# Side-chain swaps in a nanobody against a DUF1508 protein

The target is a DUF1508 domain-containing protein from the bacterial family Pseudomonadaceae. The site consists mostly of strands and loops, with a small contribution from a helix, and the binder is a 115-residue nanobody.

Target sequence: MPGWYEIKELSSGNRRVLLKNTAHGTLLETLAYPTQEAAEQAINSLRSSCAAVERYKRQMSPGGKNFFVIRDNTGAELLTSKLYDSEAAREQAIATIAQAGLSTELRKHA

Starting nanobody: QLQLVESGGGLVQAGGSMRLSCAASRNIARNVVGWHRQAPGKQRELVAKILRTITDYADSVKGRFTISRDNTKNTVYLQMNSLKVEDTAVYYCAADDAYGLKTYWGQGTQVTVSS

Residues are numbered sequentially along each chain, not by an antibody scheme. All structures and binding changes here come from a computational model, not from measurement.

The starting nanobody uses all three of its binding loops. CDR1 reaches the target's Asn14, Leu31, Tyr33, Pro34 and Glu77. CDR2 gathers mainly around the target's Pro34, while CDR3 makes hydrogen bonds to its Ser12, Asn14, Arg16 and Ala32. Each mutant is made from the best design so far and compared with it.

## R30L in CDR1

R30L gives a worse predicted binder. The nanobody's Arg30 lies against the target's Leu31 and forms a salt bridge with its Glu77. Leucine keeps a hydrocarbon surface but has no charge, and the model cannot place this mutant reliably. Losing the salt bridge may be what costs it in this design.

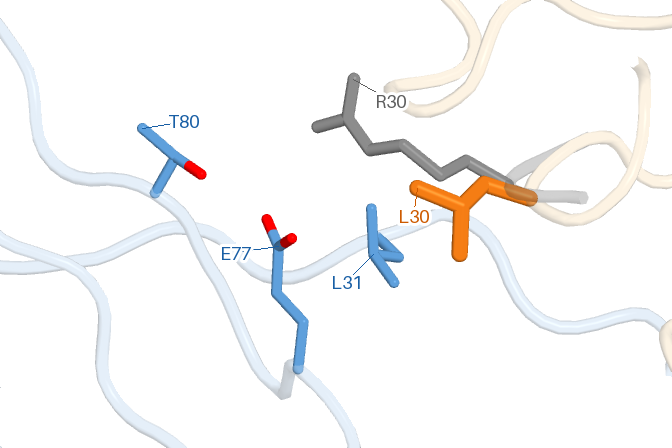
R30L, with the old side chain in gray, the new one in orange, and the target's Leu31, Glu77 and Thr80 in blue. Dashes in these pictures mark polar contacts in a single prediction; the description keeps to bonds found in a majority of the models.

## G100F in CDR3

The G100F mutant is expected to bind much more weakly than the best design so far. The binder's Gly100 only grazes the target's Leu10 and Ala32, and with phenylalanine no dependable complex emerges. Light contact need not mean spare room: the ring may not fit, or the loop may need a backbone shape that only glycine adopts easily.

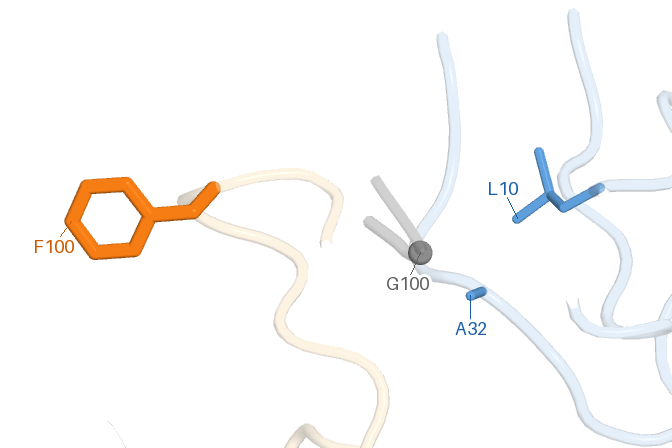
G100F laid onto the earlier design's pose, beside the target's Leu10 and Ala32.

## K49Y in CDR2

In sum, K49Y is a large predicted setback. The binder's Lys49 hydrogen-bonds to the target's Asn14 and to the backbone of its Pro34, and also rests against that proline. The tyrosine mutant's placement is uncertain. A rigid ring probably cannot reproduce the reach of a flexible chain whose tip donates several hydrogen bonds.

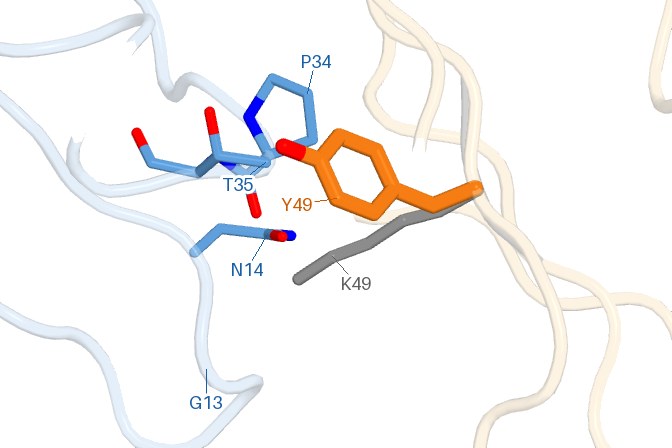
K49Y overlaid on the earlier pose, with the target's Gly13, Asn14, Pro34 and Thr35.

## K102P in CDR3

With K102P, the nanobody is predicted to bind the target far less avidly. Its Lys102 has no consistent contact with the target, and the mutant lacks a trustworthy bound structure, so contacts do not explain the result. Proline restricts the backbone and removes an amide hydrogen, which might distort CDR3.

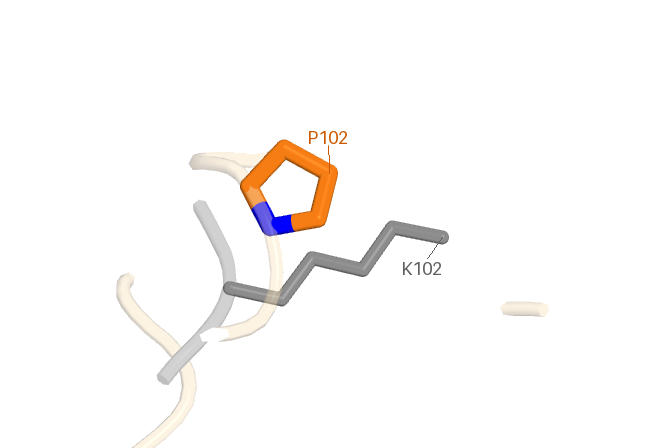
K102P, with no target residue near enough to be drawn.

## K49V in CDR2

K49V makes a much worse binder in the model. Valine is short and nonpolar, unable to supply lysine's hydrogen bonds to the target's Asn14 and Pro34 backbone, and no clear binding mode is found. With both a large and a small replacement faring badly, lysine's length and amino group seem to be what matters.

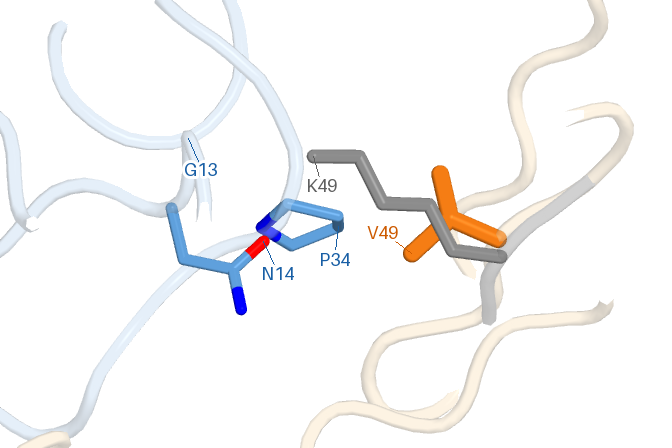
K49V superimposed on the earlier pose, near the target's Gly13, Asn14 and Pro34.

## V32A in CDR1

The V32A mutant shows far weaker computed binding than the best design so far. The binder's Val32 nestles against the target's Asn14, Tyr33 and Pro34. Alanine removes two methyl groups and plausibly leaves a gap there, although the mutant complex is too uncertain to show one.

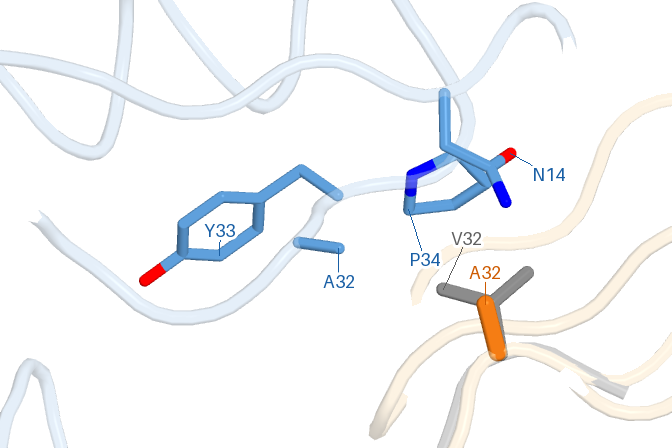
V32A laid onto the earlier pose, among the target's Asn14, Ala32, Tyr33 and Pro34.

## Y99H in CDR3

Y99H amounts to a predicted setback. The binder's Tyr99 leans on the target's Arg16 and hydrogen-bonds to it through its own backbone. Histidine could in principle keep a backbone bond, so the loss may stem from its smaller, more polar ring. The model offers no firm placement to check this against.

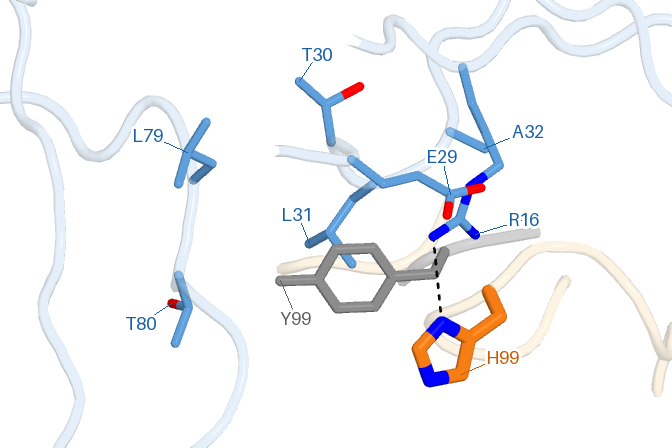
Y99H amid target residues including Arg16, Thr30, Leu31, Leu79 and Thr80.

## R30G in CDR1

With R30G, the nanobody is expected to hold the target far less tightly. Glycine has no side chain to cover the target's Leu31 or pair with its Glu77, and the mutant does not settle convincingly on the site. The penalty exceeds that for leucine, perhaps because packing goes along with the charge and the loop becomes floppier.

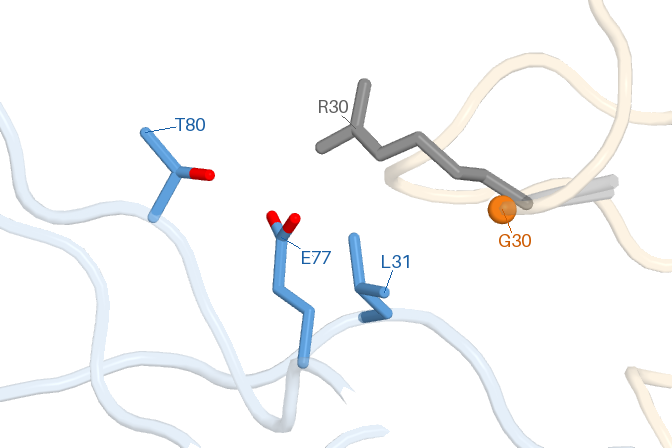
R30G next to the target's Leu31, Glu77 and Thr80.

## Y99R in CDR3

Y99R yields a worse modelled binder. The ring that lies against the target's Arg16 becomes a positively charged side chain, and the bound arrangement is left in doubt. Charge repulsion may contribute, but since histidine also loses ground, the simpler inference is that tyrosine's large ring suits this spot.

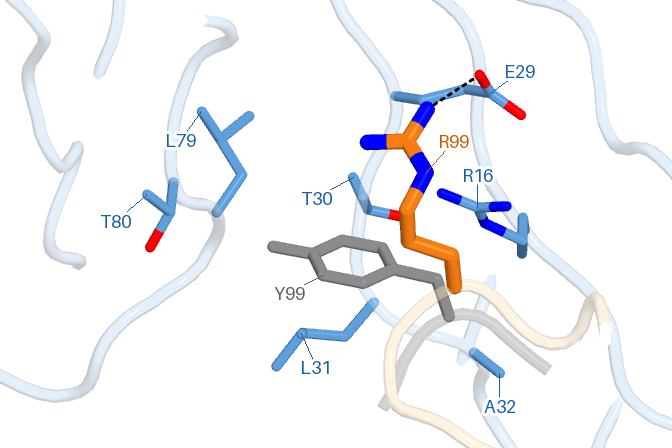
Y99R with nearby target residues including Arg16, Glu29, Leu31 and Thr80.

## R30W in CDR1

The R30W mutant is predicted to bind much more weakly than the best design so far. Tryptophan offers ample surface for the target's Leu31 but no salt bridge to its Glu77, and it produces no reliable complex. Hydrophobic area alone seems insufficient, and the broad, stiff ring may be hard to accommodate.

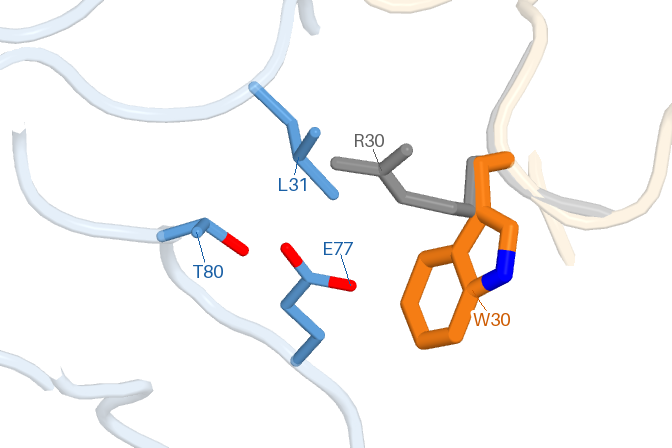
R30W overlaid on the earlier pose, with the target's Leu31, Glu77 and Thr80.

## V32M in CDR1

Overall, V32M is a large computed setback. Methionine is nonpolar like valine, but longer and unbranched, and the model cannot say where this mutant sits. The snug fit against the target's Asn14, Tyr33 and Pro34 probably depends on a compact shape.

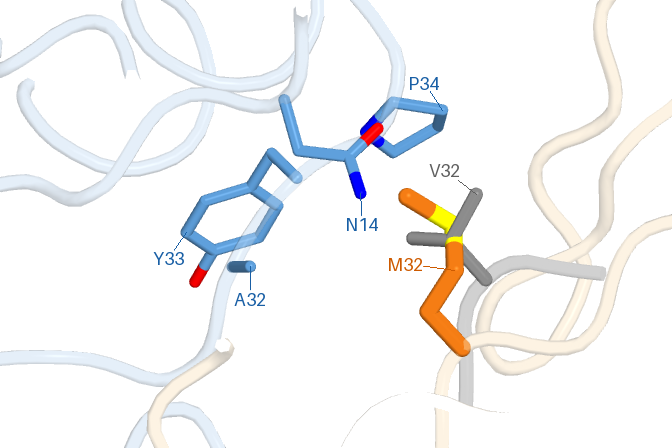
V32M beside the target's Asn14, Ala32, Tyr33 and Pro34.

## V32T in CDR1

With V32T, the modelled nanobody binds far less avidly. Threonine has nearly valine's shape, with a hydroxyl replacing one methyl, yet it gives no credible bound structure. Burying that polar group near the target's Tyr33 and Pro34 may cost hydrogen bonds to water without repaying them. The starting nanobody remains the best design so far.

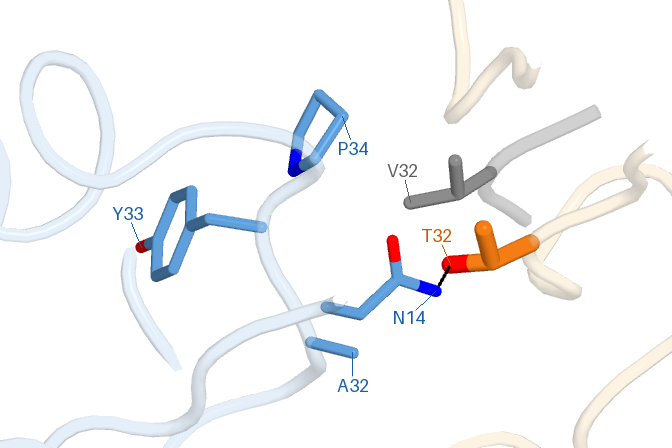
V32T near the target's Asn14, Ala32, Tyr33 and Pro34.

## A98P in CDR3

A98P gives a better predicted binder. The nanobody's Ala98 shares a backbone-to-backbone hydrogen bond with the target's Ala32, and Pro98 keeps it, so no new contact explains the gain. Proline may hold the loop near its bound shape, reducing the flexibility given up on binding. The swap is carried forward.

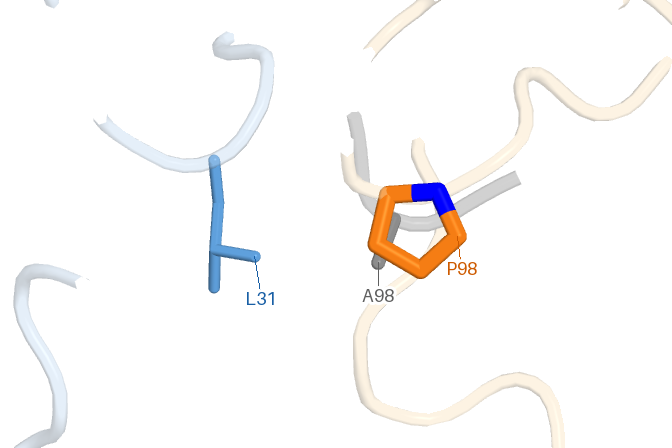
A98P alongside the target's Leu31.

## V32L in CDR1

The V32L mutant has far weaker expected binding than the best design so far, which now includes Pro98. In that design the binder's Val32 touches the target's Ala32 as well as its Asn14, Tyr33 and Pro34. Leucine adds one carbon and branches farther from the backbone, and its placement is unresolved. Together with alanine, methionine and threonine, it suggests that size, shape and nonpolar character all count here.

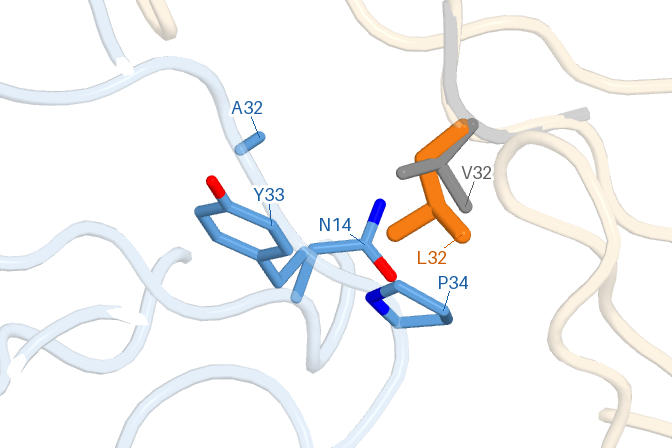
V32L superimposed on the earlier pose, with the target's Asn14, Ala32, Tyr33 and Pro34.

## R30T in CDR1

R30T comes out as a setback in the prediction. The binder's Thr30 still rests on the target's Leu31, but the salt bridge to its Glu77 is gone. The short side chain apparently offers nothing in exchange, so arginine stays.

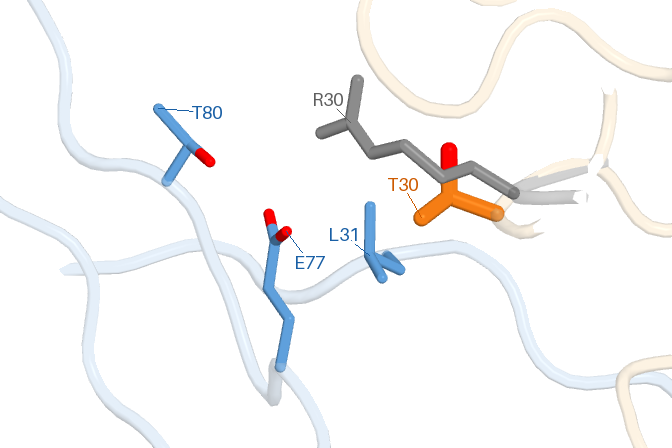
R30T beside the target's Leu31, Glu77 and Thr80.

## L101D in CDR3

With L101D, the nanobody is predicted to bind the target far more avidly. Its Leu101 has no lasting contact with the target, and Asp101 merely brushes the target's Leu10 and Ser11.

The larger changes occur elsewhere. The binder's Tyr99 gives up its packing and backbone hydrogen bond with the target's Arg16, and gains a hydrogen bond to the target's Glu77. The backbone of the binder's Pro98 now bonds to Arg16, and the binder's Arg52 settles against the target's Ala76.

Aspartate may favor a different seating of CDR3, and its negative charge may suit the target's nearby Lys8 and Arg16, though no salt bridge is seen. L101D joins A98P in the best design so far.

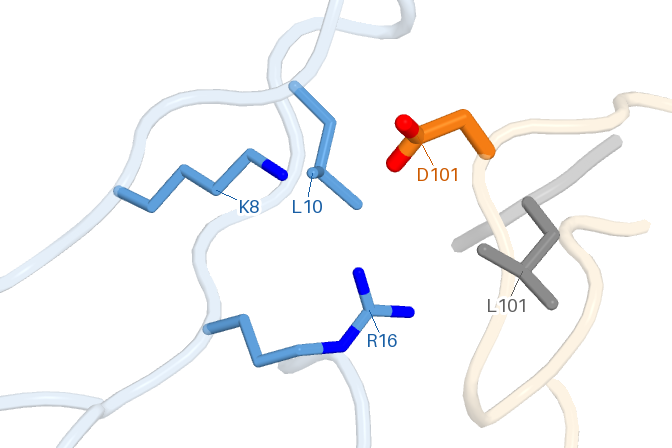
L101D with the target's Lys8, Leu10 and Arg16.

## R30L in CDR1

R30L, now made alongside Pro98 and Asp101, gives a better predicted binder. In the best design so far, the binder's Arg30 retains its salt bridge with the target's Glu77 but no longer lies against its Leu31. Leu30 fits against both residues, and the swap is kept.

The same swap is unfavorable in the starting nanobody. One reading is that arginine now contributes less packing, while the binder's Tyr99 gives Glu77 another polar partner, making the charge easier to spare.

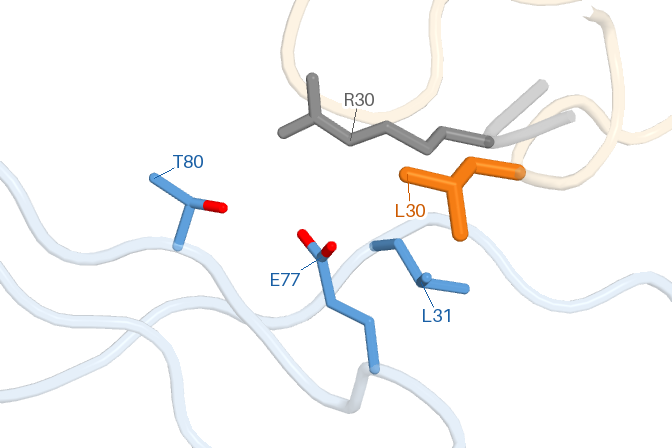
R30L near the target's Leu31, Glu77 and Thr80.

## The design with R30L, A98P and L101D

The best design overall carries these three swaps. Its predicted binding is far better than the starting nanobody's, and its interface is modelled with confidence.

Final nanobody: QLQLVESGGGLVQAGGSMRLSCAASRNIALNVVGWHRQAPGKQRELVAKILRTITDYADSVKGRFTISRDNTKNTVYLQMNSLKVEDTAVYYCAADDPYGDKTYWGQGTQVTVSS

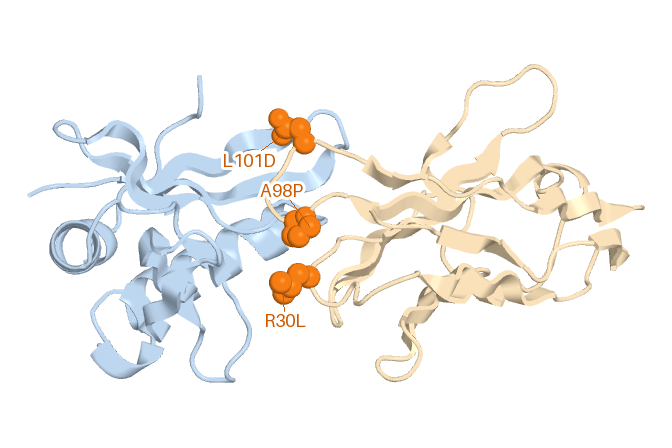
The whole final complex, with the target in pale blue, the binder in pale orange, and side chains that differ from the start as orange spheres.

## What this target wants from a binder

Around the target's Asn14, Tyr33 and Pro34, the predictions favor a precise fit: compact, nonpolar valine at binder position 32 and long, hydrogen-bonding lysine at 49. Every replacement tried at either position carries a large predicted penalty. The binder's Leu51, Arg52, Ile54, Asp56 and Asp96 add contacts, but no swap tests them.

In CDR3, the predictions favor proline at 98, tyrosine at 99, glycine at 100 and aspartate at 101. In the final model, the backbones of Pro98 and Gly100 bond to the target's Arg16, and Pro98 also pairs with the backbone of its Ala32. Tyr99 lies against the target's Thr30, Leu31, Leu79 and Thr80, and hydrogen-bonds to its Glu77 and Thr80 backbone. The model disfavors histidine or arginine at 99, phenylalanine at 100 and proline at 102.

At binder position 30, the favored side chain reaches both Leu31 and Glu77 on the target: arginine in the starting design, leucine once Pro98 and Asp101 are present. Glycine, threonine and tryptophan lower predicted binding where tried. Because this preference depends on the rest of the interface, a rejected swap is worth testing again when the contacts around it change.